Review of a minibinder against NrdR

The target was the transcriptional repressor NrdR from Alphaproteobacteria.

Target sequence: MRCPFCQNEDTQVKDSRPTEDGAAIRRRRQCDKCGSRFTTFERVQLRDLVVLKRSGRRVPFDRDKLARSLAIALRKRPIEPDQVEQMISGIVRKLESSGESEITSETIGEMVMEALRNLDSVA

Starting binder: HESMEERAERYAREMFEEVMAALRANGYTEENLEYYKLKVVMSYFMEFDSDEEQIMALDLLDKYLEEALQ

Co-folded model of the target and the binder:
Amino acid sequence: MRCPFCQNEDTQVKDSRPTEDGAAIRRRRQCDKCGSRFTTFERVQLRDLVVLKRSGRRVPFDRDKLARSLAIALRKRPIEPDQVEQMISGIVRKLESSGESEITSETIGEMVMEALRNLDSVA
Amino acid sequence: HESMEERAERYAREMFEEVMAALRANGYTEENLEYYKLKVVMSYFMEFDSDEEQIMALDLLDKYLEEALQ
């Protein structure tokens, strides 16, 4: 893997461990050239899932965009980043298990609201 | 020829109208405001071209809601 600091192509994996939830592999890496240390995460990519936009356009589902958009929407609330990541992981698992290949933005909004209700124990 | 600021304002007005319609249908409570605001915002997540556009649109939405619900 390319070093993000000096662009050297040869970096070494020094440690590999599953994350606590088992959903990803955390790898600690060190660059052979500059000696910098960095961490990478390997996770299953959601294949073939498409989001139907309000315009009718179809775009690939983007987990990182959903996570950033949720974090932005919650920026004024006392919610921890780990809770946001747990919500996104739960939504992705539900989408993967549903067998559907296309989903609307409205359905994602509903799934977010359900996940938030379960997380916060809100009345 | 729509600028990022003009798009963010258009999205904010669209979202504002959806939230207000949901409040009229379900009641003007603080709980409903927080619920429908977030639901509507998340239904727009794929419409934003950038994080900056989303932040601007959400700030405008908050301003419009505060003004309407004083």

All structures and outcomes here came from computation rather than measurement.

The predicted effect of p.Ile55Glu on binding, judged against the starting design, was neutral. In the binder's third helix, glutamate rested against target Ile72 as isoleucine had, suggesting that this contact did not need a fully hydrophobic residue. The starting design remained the template, the best design so far, which only an improvement could replace.

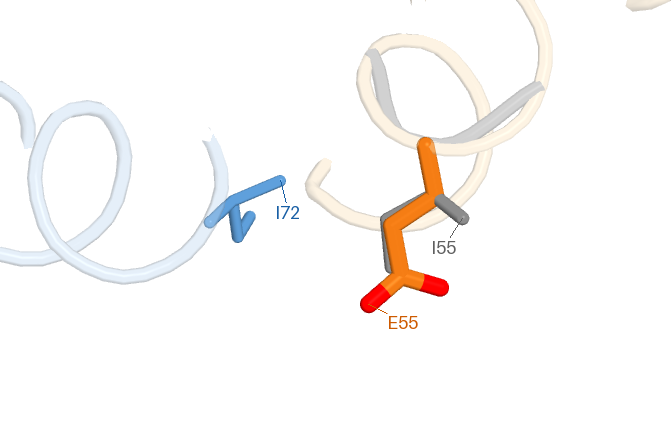
The p.Ile55Glu swap beside target Ile72, with the old side chain gray, the new one orange and the target blue. These views use one predicted model apiece and draw its polar contacts as dashes; only those that persist from model to model count as bonds in the text.

The p.Asp51Ala variant looked like a worse binder than the template in prediction. Asp51, also in the third helix, had formed a salt bridge with target Arg68 and leaned on target Ile72. Alanine only touched the arginine, and the missing charge pair probably contributed to the loss.

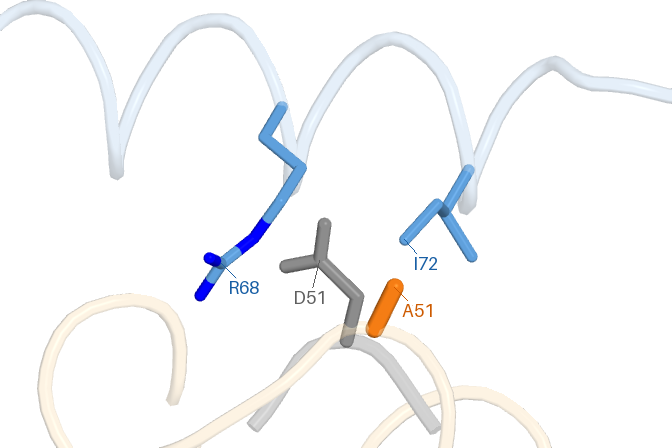
The p.Asp51Ala swap with target Arg68 and Ile72.

With p.Met42Gln installed, the binder was predicted to be inferior. From the second helix, methionine had nestled against target Ser69, Leu70 and Val112, whereas glutamine lay against target Gly109, Val112 and Met113. A polar amide probably suited this largely hydrophobic patch less well.

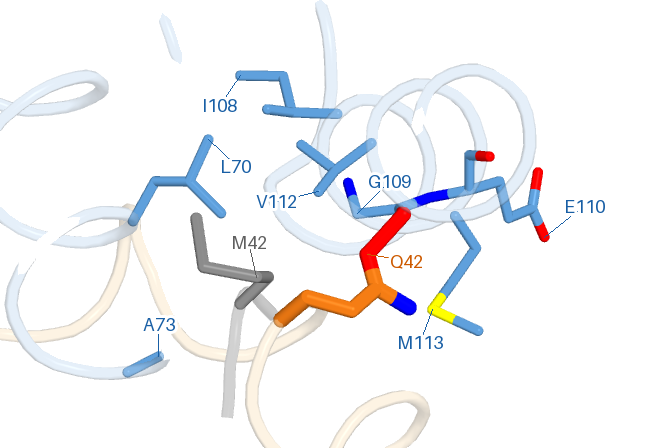
The p.Met42Gln swap with target Leu70, Gly109, Val112 and Met113.

As a result of p.Tyr35Glu + p.Glu47Met + p.Gln54Arg + p.Asp59Leu, predicted affinity fell sharply. Binder Glu35 gained a salt bridge to target Arg117, but Leu59 lost the one to target Arg75. Binder positions 47 and 54 also gave up hydrogen bonds to the target backbone at Arg54 and Ser69, respectively. These polar losses plausibly outweighed the gain, though no swap could be blamed alone.

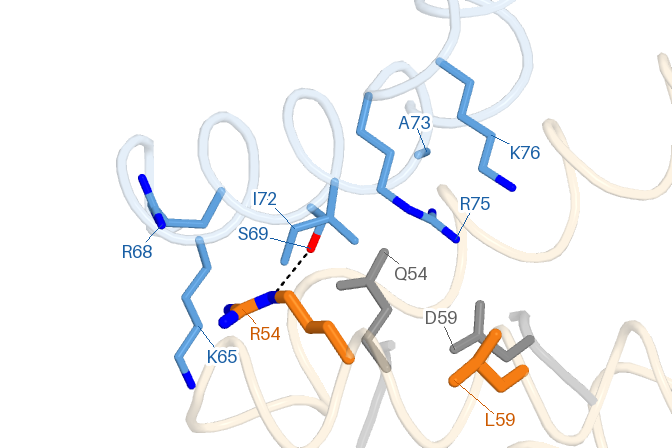
The p.Gln54Arg + p.Asp59Leu swaps with target Arg68, Ser69, Ile72 and Arg75.

When p.Glu34Trp was introduced, the computed verdict for binding was no change. This second-helix position traded a salt bridge with target Arg77 for packing against it, so either the bridge mattered little or the ring compensated.

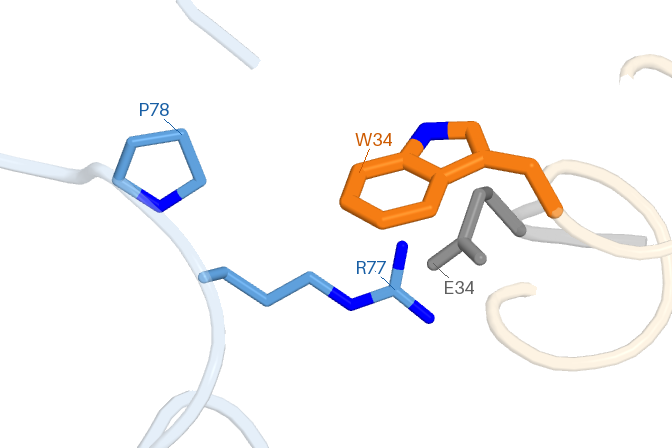
The p.Glu34Trp swap with target Arg77 and Pro78.

The p.Asp51Trp swap was expected to weaken the complex greatly. Tryptophan lay against target Arg68 but lost both the salt bridge and the contact with target Ile72. Its bulk may explain why it cost more than alanine.

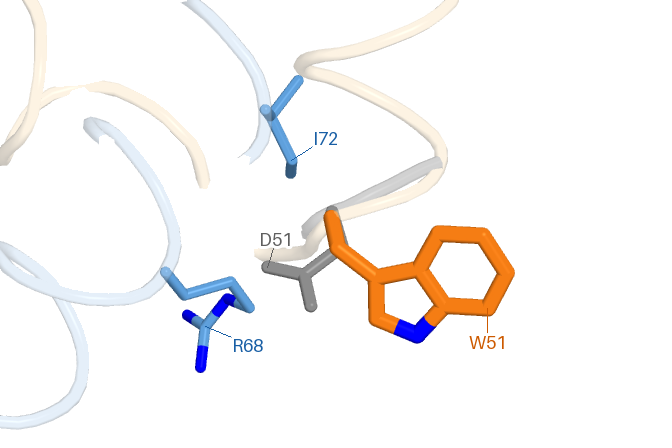
The p.Asp51Trp swap with target Arg68 and Ile72.

The modelled effect of p.Ser43Glu on binding was a reduction. Serine, in the second helix, had hydrogen-bonded to target Arg54. Glutamate made a salt bridge instead, but also brought a larger, negative side chain close to target Glu106 and Glu110, which probably repelled it.

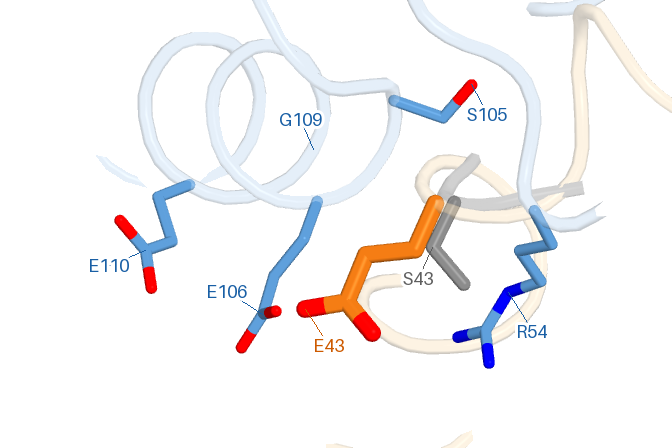
The p.Ser43Glu swap with target Arg54, Glu106 and Glu110.

The p.Asp51Glu variant looked like a weaker binder than the template in the model. It kept the bridge to target Arg68 and the contact with target Ile72, so the contacts did not explain the loss. Aspartate's shorter reach may have fitted better.

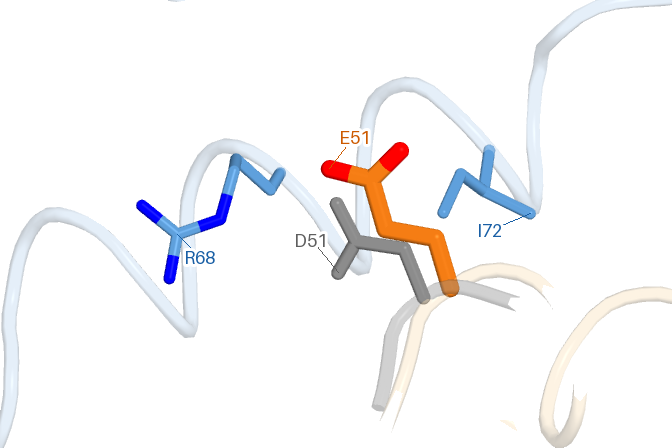
The p.Asp51Glu swap with target Arg68 and Ile72.

With p.Val41Met installed, the binder was predicted to be about equivalent. Methionine reached from the second helix to target Ala73, which valine had only grazed, and binder Asp49 gained salt bridges to target Lys53 and Arg57. Binder Met42, however, lost contact with target Ser69.

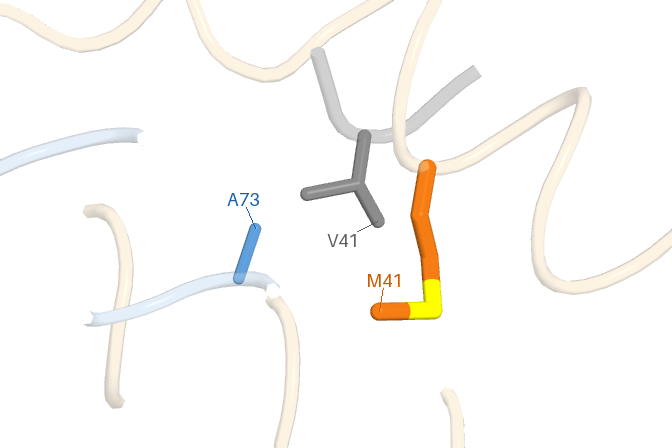
The p.Val41Met swap with target Ala73.

After p.Leu58Phe, predicted affinity held. Both side chains sat against target Ile72 and Ala73 from the third helix, suggesting room for either hydrophobe. Binder Met42 shifted toward target Ala73, Leu74 and Met113, while losses included the salt bridge from binder Glu18 to target Arg54.

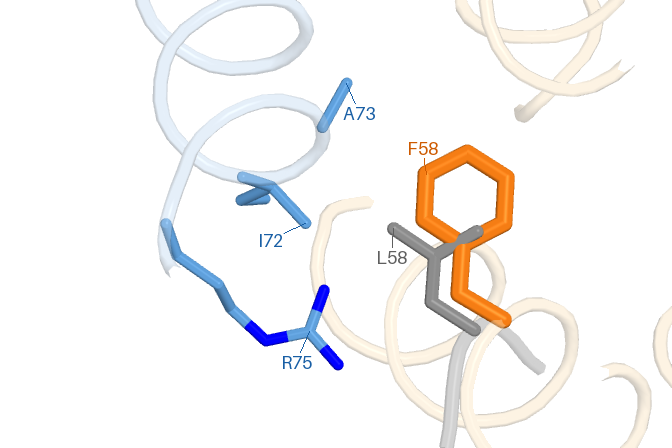
The p.Leu58Phe swap with target Ile72, Ala73 and Arg75.

When p.Phe48Leu was introduced, the computed verdict for binding was impairment. This loop residue kept its backbone hydrogen bond to target Lys65, but binder Phe45 lost contact with target Leu66 and Ile108, and binder Met46 with target Lys65. The ring at position 48 may have helped hold those neighbors in place.

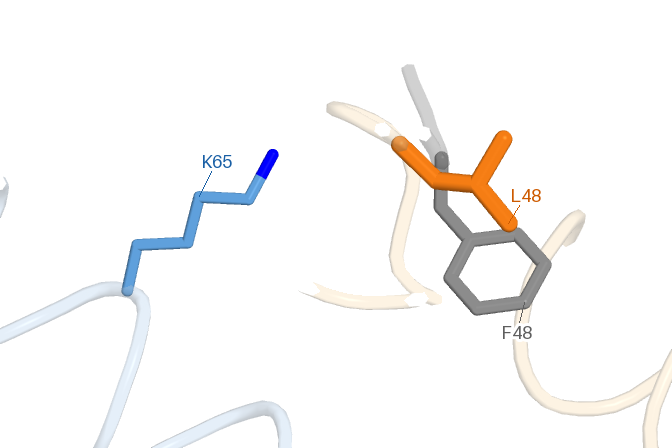
The p.Phe48Leu swap with target Lys65.

The p.Met46Glu swap was expected to strengthen the complex. Near the end of the second helix, methionine had touched target Val51, Val59 and Lys65. Glutamate kept both valine contacts, reached target Lys53, and formed a salt bridge and a backbone hydrogen bond with target Lys65. Its carbon stem apparently preserved the packing while its charge complemented the lysine. This variant became the template.

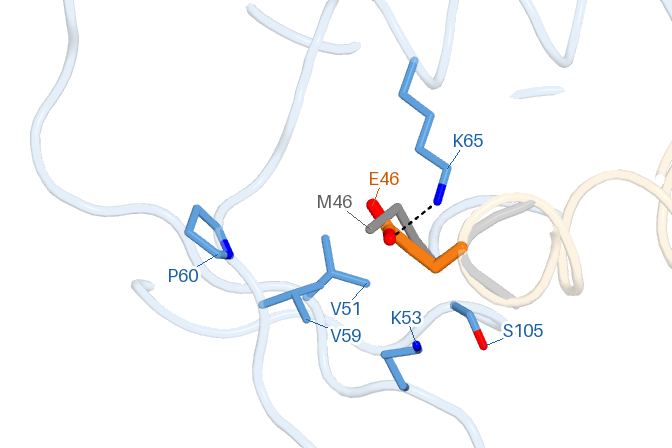
The p.Met46Glu swap with target Val51, Lys53, Val59 and Lys65.

The predicted effect of p.Glu18Gln + p.Tyr35Leu + p.Lys37Asp + p.Glu46Trp on binding, judged against the new template, was a reduction. Tryptophan packed broadly, including against target Phe61, Leu66 and Ile108, but surrendered the polar bonds to target Lys65. Binder Gln18 lost the bridge to target Arg54, Leu35 only brushed target Met113, and position 37 still had no stable partner. The lost charge pairs were a plausible cause, but this step did not isolate them.

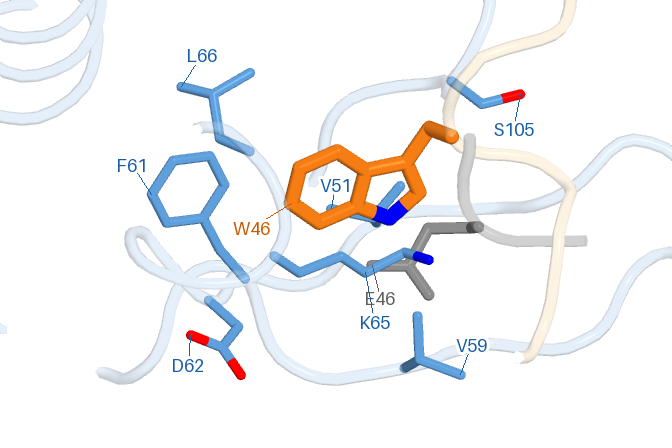
The p.Glu46Trp swap with target Val51, Phe61, Lys65 and Leu66.

The p.Phe48Glu variant looked like a far worse binder than the template in prediction. Position 48 lost its backbone hydrogen bond to target Lys65, and binder Glu46 lost both its polar bonds to that lysine. As with leucine, the disruption spread to a neighbor, again suggesting a structural role for phenylalanine.

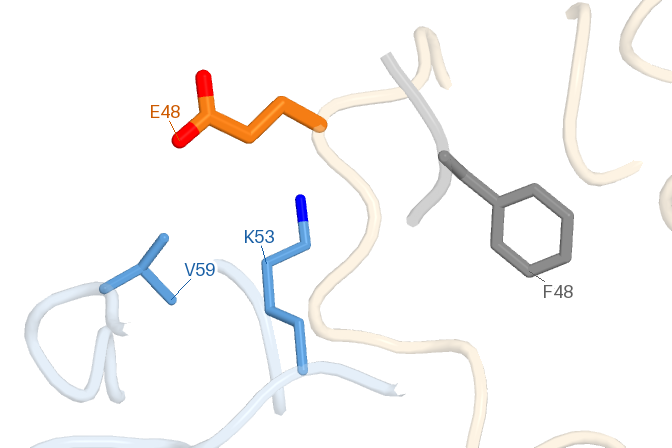
The p.Phe48Glu swap with target Lys53 and Val59, the old binder overlaid on the new pose.

With p.Ser43Arg installed, the binder was predicted to be greatly inferior. Arginine paired with target Glu106 but gave up serine's hydrogen bonds to target Arg54 and Ser105. Since long residues of either charge had fared worse, the site seemed to favor a small polar one.

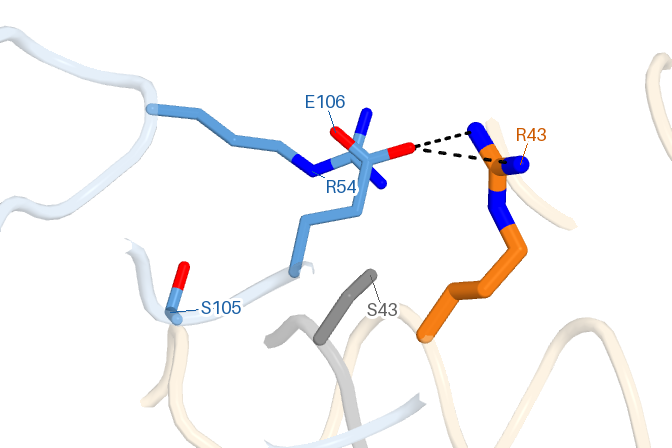
The p.Ser43Arg swap with target Arg54, Ser105 and Glu106.

As a result of p.Phe45Tyr, predicted affinity increased. This second-helix ring kept its contacts with target Lys65, Leu66 and Ile108 and added target Ser69, while binder Glu46 settled against the lysine. The hydroxyl may have suited the pocket's polar rim, although no new hydrogen bond appeared. The template now carried Tyr45 and Glu46.

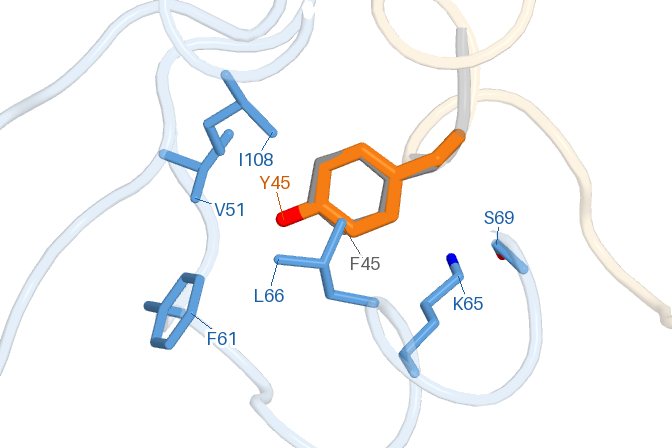
The p.Phe45Tyr swap with target Lys65, Leu66, Ser69 and Ile108.

When p.Asn26Lys was introduced, the computed verdict for binding was no change. Neither residue at this first-helix position made lasting contact with the target, and the swap was not kept.

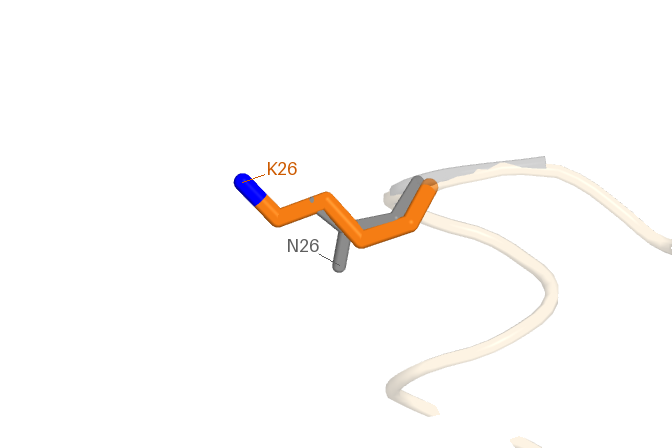
The p.Asn26Lys swap, with no target residue near enough to draw.

The combination p.Lys39Tyr + p.Ser43Tyr + p.Tyr45Phe + p.Gln54Tyr was expected to weaken the complex greatly. Binder Tyr43 and Tyr54 made packing contacts, but the hydrogen bonds to target Arg54, Ser105 and Ser69 were gone. Binder position 39 lost target Glu110, and position 45 lost target Lys65. Trading hydrogen bonds for bulk probably hurt, as did reversing an earlier gain, but the contributions could not be separated.

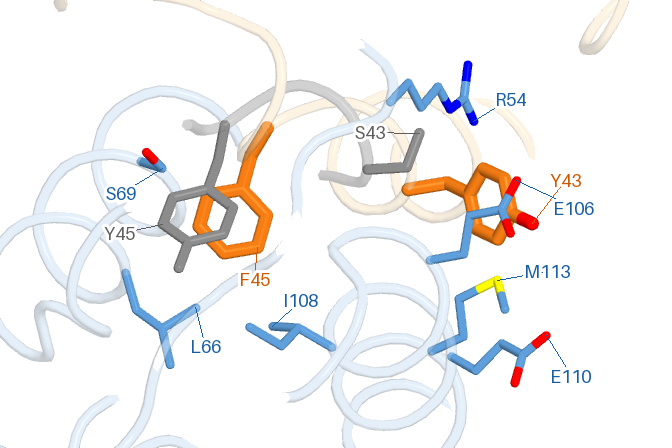
The p.Ser43Tyr + p.Tyr45Phe swaps with target Arg54, Leu66, Ser69, Glu106 and Ile108.

The predicted effect of p.Met15Ile + p.Ala21Glu + p.Val41Ile + p.Ile55Glu on binding was an improvement. Before and after, binder positions 15 and 21 in the first helix had no stable target partner, position 41 grazed target Ala73, and position 55 grazed target Ile72 and Arg75. Binder Ser43 gained a contact with target Glu106, too little to explain the result. No single swap could be credited, and all four were kept.

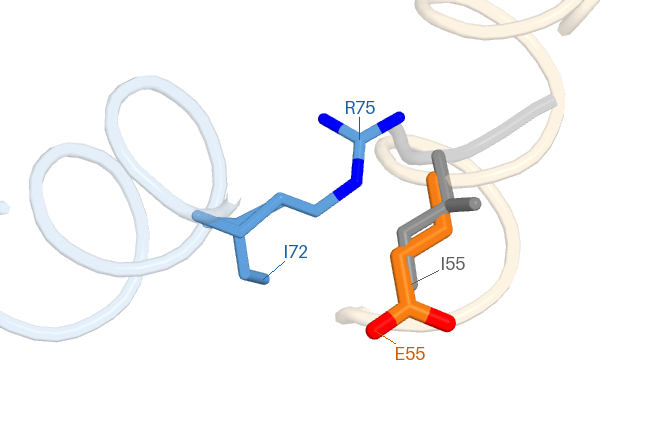
The p.Ile55Glu swap with target Ile72 and Arg75.

That step gave the best design overall, p.Met15Ile + p.Ala21Glu + p.Val41Ile + p.Phe45Tyr + p.Met46Glu + p.Ile55Glu. It was predicted to bind far better than the start, with a confidently modelled interface.

Final binder: HESMEERAERYAREIFEEVMEALRANGYTEENLEYYKLKVIMSYYEEFDSDEEQEMALDLLDKYLEEALQ

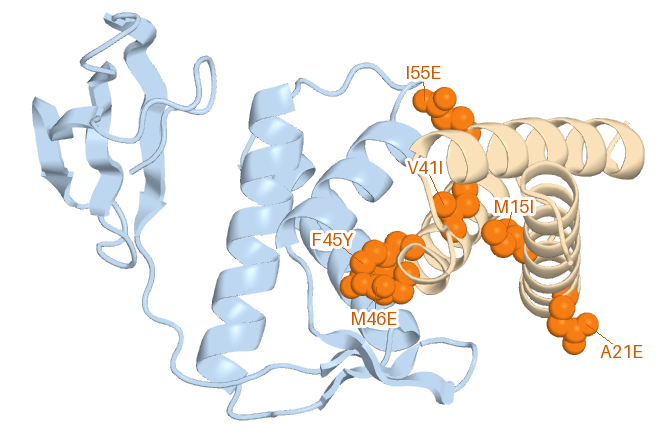
The final complex, with the target pale blue, the binder pale orange and side chains that differ from the start as orange spheres.

The predictions favored an interface carried by the binder's second and third helices and the loop between them. Its hydrophobic center did best with Met42 against target Leu70 and Val112 and with Tyr45 against target Leu66 and Ile108, flanked by binder Leu38 and Leu58. Around that center, they favored acidic Glu46 facing target Lys65, the short acid Asp51 facing target Arg68, small polar Ser43 beside target Arg54, and aromatic Phe48 in the loop. The polar bonds of binder Glu47, Gln54 and Asp59 also seemed worth keeping, though these residues were changed only in combinations.

Binder positions 26, 34, 41, 55 and 58 tolerated the swaps tried. The predictions argued against a polar amide at binder position 42, long charged residues at 43, losing the ring at 48, and replacing aspartate at 51, even with glutamate. They did not reward a new salt bridge that came at the cost of established hydrogen bonds or crowded like charges together.